Biochemist: One target glutamate sits cradled by hydrogen bonds from an antibody's second heavy-chain loop. The target is a PCI domain-containing protein from Pentapetalae: MDMHIELYYCRFEAFKILAKNYLNLDSHLLLGEIETLLEETNMTPADVAENLMVKDGVDGSLKGLIRALEQMKLNQHSDEQEKEINK

The starting Fv, numbered sequentially along each chain, is: VH: QVQLLESGGKLVKPGGSLRLSCAASGFTFSNYGMIWIRQAPGKGLEWISYISAGGGLTIYADSLMGRFTISRDNAKNSLYLQMNSLRTEDTAVYYCARDFLFRRGSVFYFDGLDHWGQGTLVTVSS VL: DIVMTQSPLSLPVTPGEPASISCRSSQSLVSSNGNTRLEWYLQKPGQSPQLLIYLVSNRFSGVPDRFSGSGSGTDFTLKISRVEAEDAGVYYCMQDLFAPDTFGGGTKVEIK

Backbone model:
Amino acid sequence: MDMHIELYYCRFEAFKILAKNYLNLDSHLLLGEIETLLEETNMTPADVAENLMVKDGVDGSLKGLIRALEQMKLNQHSDEQEKEINK
Amino acid sequence: QVQLLESGGKLVKPGGSLRLSCAASGFTFSNYGMIWIRQAPGKGLEWISYISAGGGLTIYADSLMGRFTISRDNAKNSLYLQMNSLRTEDTAVYYCARDFLFRRGSVFYFDGLDHWGQGTLVTVSS
Amino acid sequence: DIVMTQSPLSLPVTPGEPASISCRSSQSLVSSNGNTRLEWYLQKPGQSPQLLIYLVSNRFSGVPDRFSGSGSGTDFTLKISRVEAEDAGVYYCMQDLFAPDTFGGGTKVEIK
């Protein structure tokens, strides 16, 4: 069997597993946007899971991931870092 | 220098509509999520709505009951709030604020409202 | 919605003396990743709010070190070690763990 799966980057099928495991979620109106963003960004399954844990609640977790994915997409087109944490 | 300037606040009658604008300058507007916050006269701050940098995600406070719509035009560096079915309790100063994200690799573990506009006053009265 | 309760509502302070402001949330603000998502904002008279503290205890850029935040779970404190005249204003705590983001009712610091 010839596999062309990006072993480092989360795609929608891997995300659905994470959403079931972390959120007990099978369907949601935001999943279509997440699928699109995952195709356009390079985020590992571990980092996807971490971004799902930044906020709380199903809606909050999914929205937090969307914010992260949108920002990753923008950073791939920009070298500018807008803020550093003071430390 | 980051600047945010709200406009469009005025006196309107209950049931009316109003569109607020927020003009952004001094930063790459399309890289930032944006938020509307309001403050009724003599009262505290109330978070209203968020829009993501690309415009793909919007979030609203439940208290708005679908009466407000946040939008943005990244080509014009502008944020908008369309307010419909206005009520007297919507009387407030409306601020736009920039949502900035700090990251560690691909994890965005902090966000905050690092720059606010000066506000625009909306008065809803008969 | 998460209720954020601040005390006192008004805090008159003599310049050079410490000030302490309390904030309590109706639920724990600890996320699944272990961060506590609590912020402090200051609104000086006639101005828009400005960010002071994020993630409970981290000072935002340009914030003087006389400001410090502490707390855990549901109980949080903002301290000003030596209040200056420019510190007058209304202080708000804010949580952004649960949508919608919610602010406390504010604590007005007045310089005597």

Structural biologist: Every structure and binding effect here is a computer prediction, not a measurement. Each trial edits the best design so far, the parent sequence, and only improvements carry forward.

Biochemist: Heavy Ile59, in CDR-H2, rests against target Lys63. Is binding impaired by I59P?

Structural biologist: Yes, predicted binding is severely impaired, and no reliable pose emerges. Proline may distort the backbone supporting this loop.

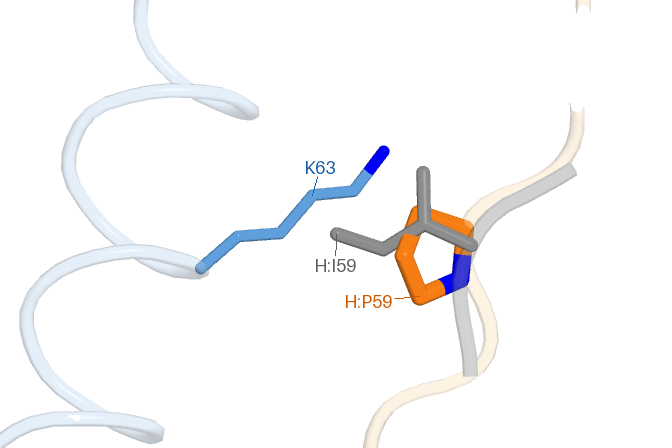
Heavy I59P beside target Lys63, with the old side chain gray, the new one orange and target residues blue. The close-ups each come from a single predicted structure, whose polar contacts are dashed; the discussion ignores those that don't recur across predictions.

Biochemist: Heavy Ser52 hydrogen-bonds to that target glutamate, Glu70. Does S52A cost us anything?

Structural biologist: No cost; predicted binding holds. Alanine only grazes Glu70, but the loop's backbone hydrogen bonds probably suffice.

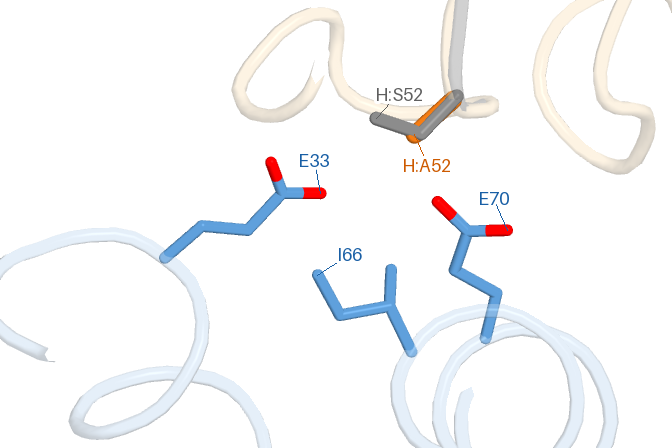
Heavy S52A near target Glu33, Ile66 and Glu70, with the old binder laid onto the new pose.

Biochemist: Heavy Phe108, in CDR-H3, contacts target Ala68, Gln71 and Met72, and its backbone bonds to Asn51. Light framework Tyr54 touches target Ile85. Summarise the consequence of heavy F108L + light Y54N.

Structural biologist: Greatly reduced binding is predicted, with no dependable pose. Losing either ring's packing could be responsible.

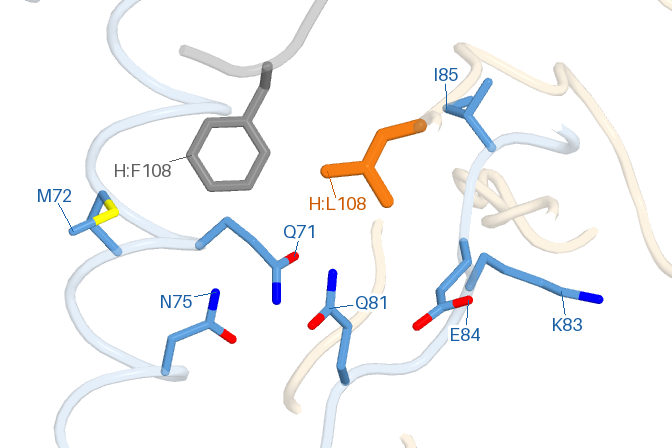
Heavy F108L laid onto the earlier pose, near target Gln71, Met72 and Asn75.

Biochemist: Heavy Ala53 bonds through its backbone to target Glu70, and heavy Ile59 meets target Lys63. Does A53Y + I59K impair binding?

Structural biologist: Yes, sharply, in the prediction, and the pose is uncertain. Tyrosine might crowd the loop, or the new lysine might repel Lys63.

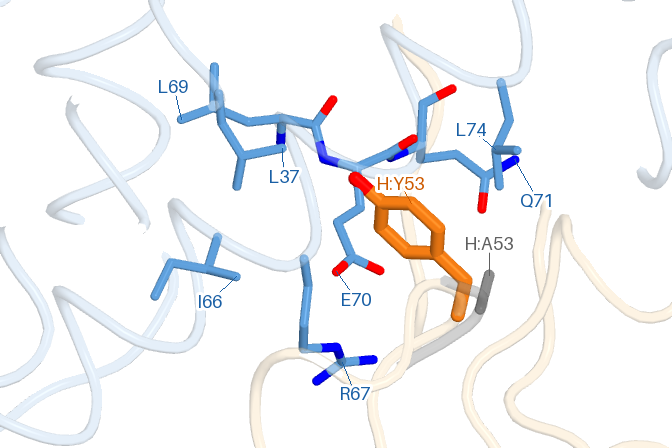
Heavy A53Y laid onto the earlier pose, near target Arg67, Glu70 and Leu74.

Biochemist: Heavy Phe102, in CDR-H3, lies against target Lys83 and Ile85. Does F102K cost any binding?

Structural biologist: No, it gains predicted binding and joins the parent sequence. Lysine finds no lasting partner, but the pose shifts: heavy Leu57 reaches target Leu30, heavy Leu101 meets target Arg67, and heavy Tyr50 trades Arg67 for target Lys63. The benefit may come from this resettling.

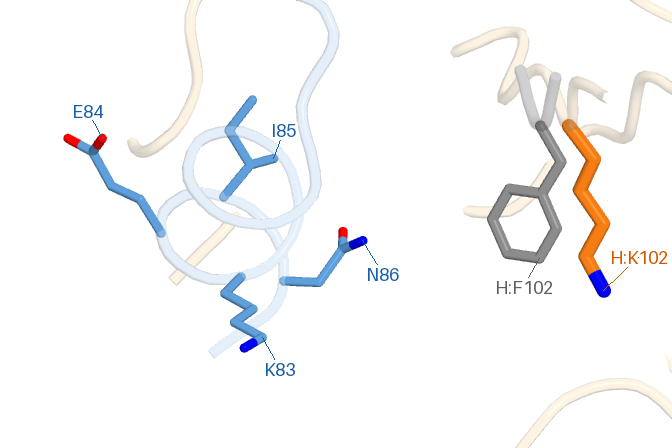
Heavy F102K with target Lys83, Glu84, Ile85 and Asn86.

Biochemist: Light Leu97, in CDR-L3, nestles against target loop residues Lys55 and Asp56, bonding backbone to backbone with Asp56. Summarise the effect of L97S.

Structural biologist: Much weaker predicted binding. The backbone bond survives, but the packing disappears and the pose moves. Serine is probably too short to brace the target loop.

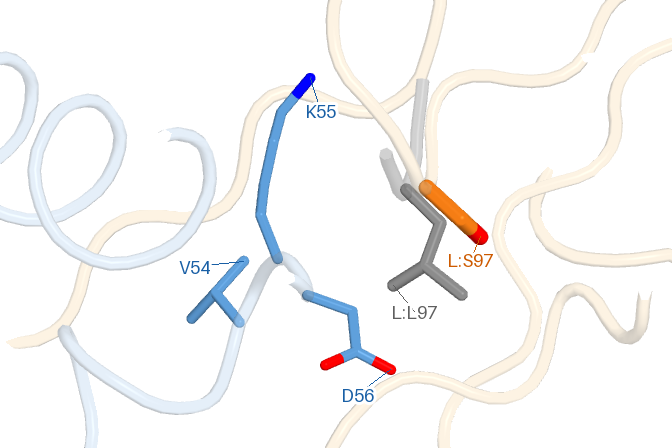
Light L97S with target Val54, Lys55 and Asp56.

Biochemist: Heavy Leu101, in CDR-H3, leans on target Arg67 and Gln71. Is binding impaired by L101D?

Structural biologist: Yes, modelled binding falls steeply, leaving no trustworthy pose. Aspartate might seem a match for arginine, but this spot probably needs nonpolar contact with the stems of those side chains.

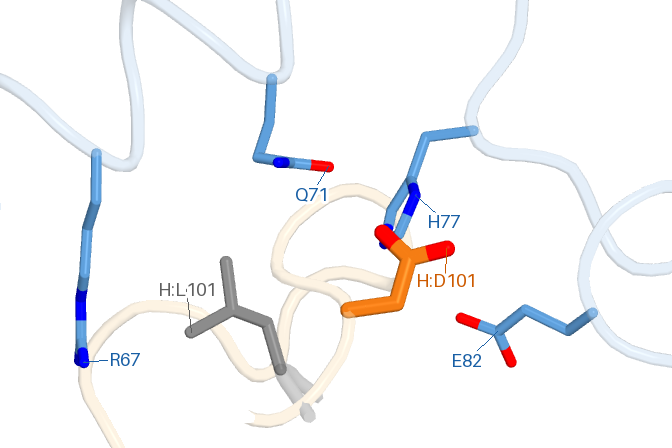
Heavy L101D laid onto the earlier pose, near target Arg67 and Gln71.

Biochemist: Heavy Ser106, also in CDR-H3, touches target Met43, Asp47 and Met72, with a backbone bond to Asn51. Does S106W cost us anything?

Structural biologist: No, predicted binding improves, so the edit stays. Tryptophan keeps the backbone bond and lies on target Met72 and Asn75, while heavy Phe108 releases Met72. The broad ring may cover this helix better.

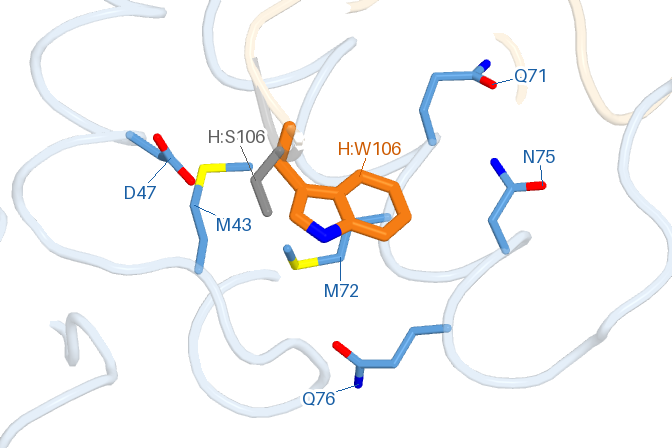
Heavy S106W with target Met43, Asp47, Met72 and Asn75.

Biochemist: Heavy Leu57, in CDR-H2, contacts target Leu30, Lys63 and Ile66. Light Phe98, in CDR-L3, contacts target Asp56 and Gly57. Sum up heavy L57V + light F98Y.

Structural biologist: Greatly reduced predicted binding, without a credible pose. Valine's shorter reach or tyrosine's added hydroxyl could matter; this trial cannot separate them.

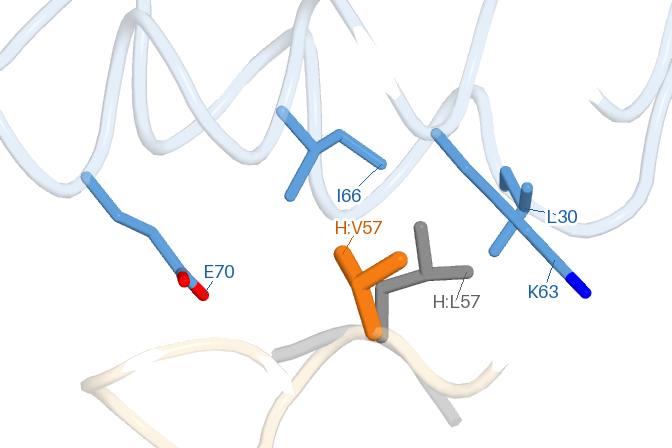
Heavy L57V with target Leu30, Lys63, Ile66 and Glu70.

Biochemist: Light Asn33, in CDR-L1, touches target Met53, and their backbones hydrogen-bond. Is binding impaired by N33Y?

Structural biologist: Yes, it is predicted to weaken. Tyrosine retains those contacts and adds packing and a hydrogen bond with target Glu50. However, heavy Asp111 loses its salt bridges to target Lys55 and Arg67, which likely outweighs the local gain.

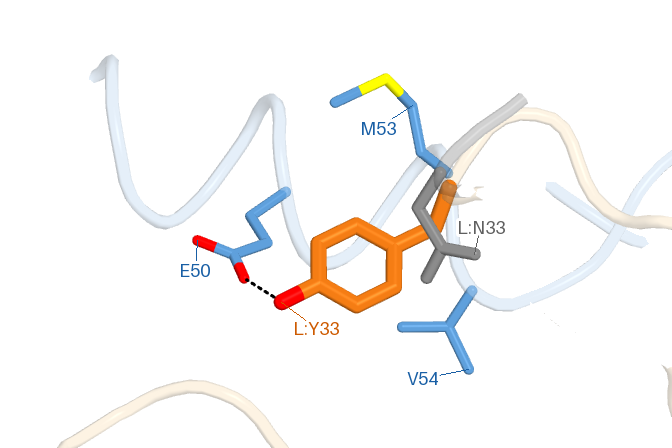
Light N33Y with target Glu50, Met53 and Val54.

Biochemist: Heavy Gly54 offers target Glu70 a backbone bond. Light Arg37, in CDR-L1, touches target Val54, near the positive Lys55 and Arg67. Is there a cost to heavy G54I + light R37Y?

Structural biologist: No, computed binding gains, and both enter the parent sequence. Isoleucine keeps the bond and packs against target Glu70, Lys73 and Leu74. Tyrosine still touches Val54, without the like charge. Added packing, eased repulsion or both could explain it.

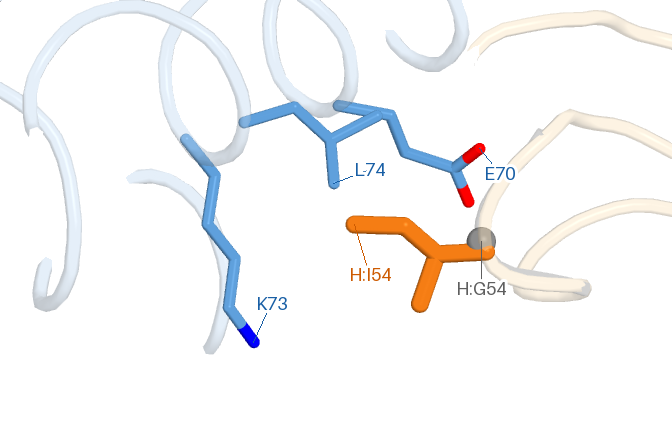
Heavy G54I with target Glu70, Lys73 and Leu74.

Biochemist: Light Leu97 still lies against target Lys55 and Asp56. Summarise the consequence of L97K.

Structural biologist: Essentially unaltered predicted binding. Lysine loses the Lys55 contact but keeps the packing and backbone bond with Asp56, adding a salt bridge to it. Its long stem probably stands in for leucine as serine cannot.

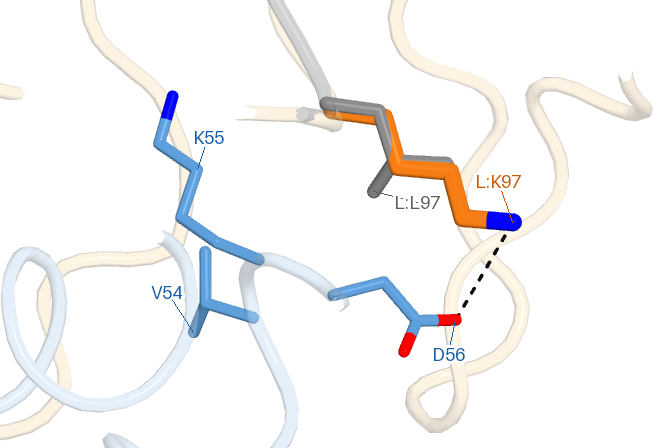
Light L97K with target Val54, Lys55 and Asp56.

Biochemist: Heavy Leu57 sits among target Leu30, Lys63 and Ile66. Does L57I impair binding?

Structural biologist: No, it's preserved in the prediction. Isoleucine reaches the same residues, suggesting that this patch tolerates different branching.

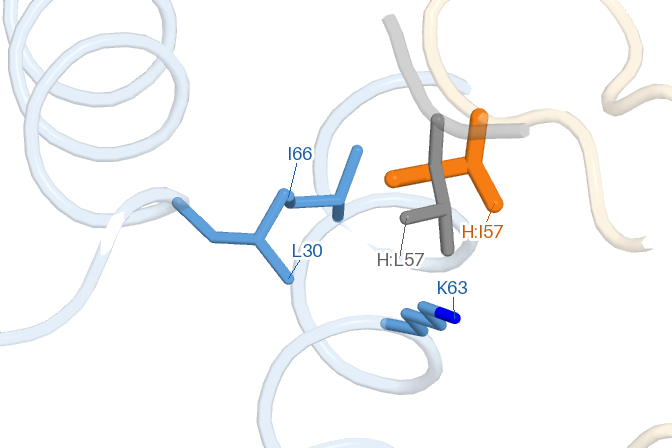
Heavy L57I with target Leu30, Lys63 and Ile66.

Biochemist: Light Thr36, in CDR-L1, has no persistent contact with the target. Does T36I cost anything?

Structural biologist: No, modelled binding holds. Isoleucine finds no partner either, presumably being too far away.

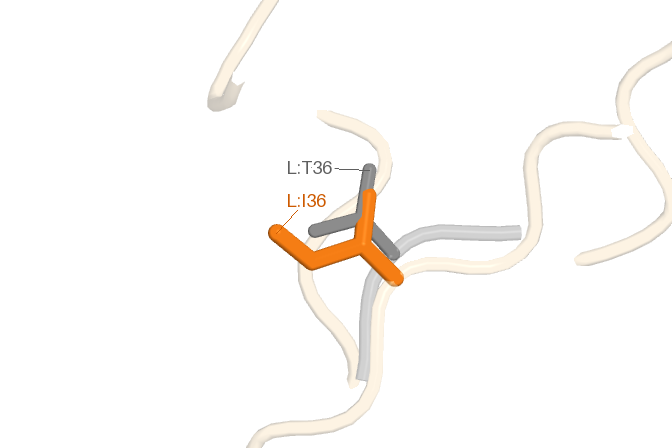
Light T36I, with no target residue close enough to draw.

Biochemist: Heavy Ile54 bonds to target Glu70 and covers it along with Lys73 and Leu74; light Phe98 touches target Asp56. Summarise heavy I54N + light F98K.

Structural biologist: Strongly reduced predicted binding. Lysine still touches Asp56, but asparagine merely brushes target Glu33 and Glu70, and heavy Gly56 loses its backbone bond to Glu70. A loosened CDR-H2 grip is plausible, though either edit may contribute.

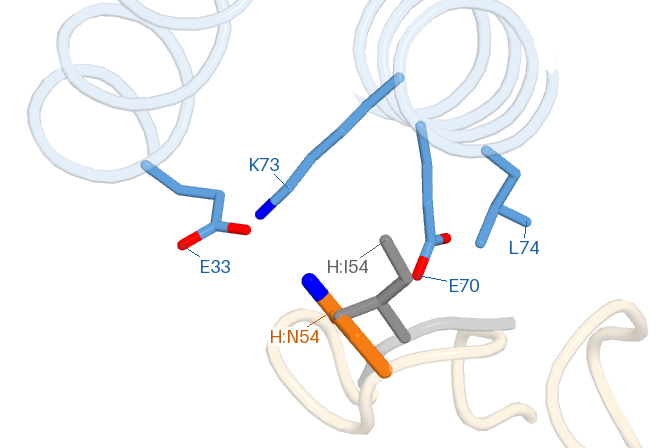
Heavy I54N with target Glu33, Glu70, Lys73 and Leu74.

Biochemist: Heavy Leu57 meets target Leu30, Lys63 and Ile66, while heavy Trp106 covers target Met72 and Asn75 and bonds to Asn51. Is binding impaired by L57V + W106A?

Structural biologist: No, it's predicted to stay about level. Valine contacts target Lys63, Ile66 and Arg67; alanine touches target Asp47 and Met72 and keeps the backbone bond. Heavy Tyr50 and Asp99 engage Arg67, perhaps compensating for the smaller side chains. So valine is tolerable here, at least in this combination.

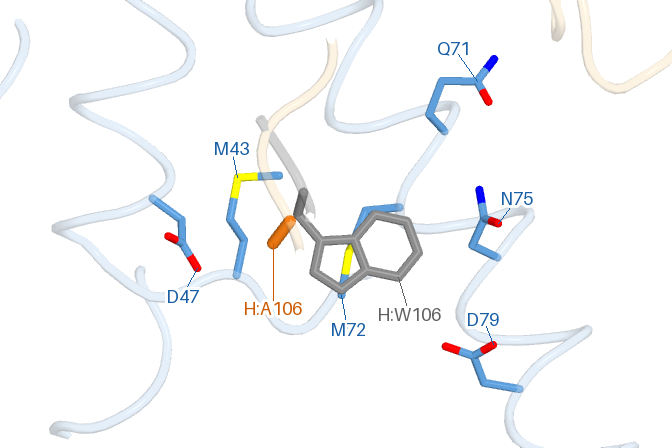
Heavy W106A with target Asp47, Met72 and Asn75.

Biochemist: Which design comes out best overall?

Structural biologist: The one carrying heavy G54I + F102K + S106W and light R37Y. Its predicted binding is far better than at the start, with a confidently modelled interface. Its sequence is: VH: QVQLLESGGKLVKPGGSLRLSCAASGFTFSNYGMIWIRQAPGKGLEWISYISAIGGLTIYADSLMGRFTISRDNAKNSLYLQMNSLRTEDTAVYYCARDFLKRRGWVFYFDGLDHWGQGTLVTVSS VL: DIVMTQSPLSLPVTPGEPASISCRSSQSLVSSNGNTYLEWYLQKPGQSPQLLIYLVSNRFSGVPDRFSGSGSGTDFTLKISRVEAEDAGVYYCMQDLFAPDTFGGGTKVEIK

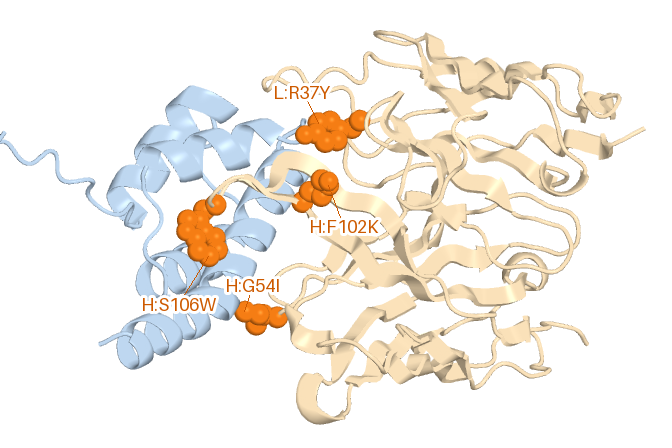
The final complex, with the target pale blue, the binder pale orange and side chains that differ from the start as orange spheres.

Biochemist: What does this target want from a binder?

Structural biologist: The predictions favor backbone hydrogen bonds surrounded by nonpolar packing. CDR-H2 holds target Glu70 through its backbone, and the hydroxyl of heavy Ser52 is dispensable. Aliphatic side chains suit heavy 57 and 59, around target Lys63, and apparently heavy 54, beside target Leu74, although that position only changes in paired edits.

In CDR-H3, they favor leucine at heavy 101 against target Arg67 and Gln71, and lysine over phenylalanine at heavy 102, probably indirectly. Heavy Phe108 covers target Ala68 and Gln71. Tryptophan beats serine at heavy 106, though alanine serves alongside heavy L57V. Light 97 appears to need enough length to pack against target Asp56.

The target's positive charges are met by acids: heavy Asp111 pairs with Lys55 and Arg67, light Asp96 with Lys55, and light Asp101 with Lys63. A neutral residue at light 37 may help nearby.

The predictions argue against proline at heavy 59, aspartate at heavy 101, serine at light 97, and any new contact that comes at the expense of heavy Asp111's salt bridges.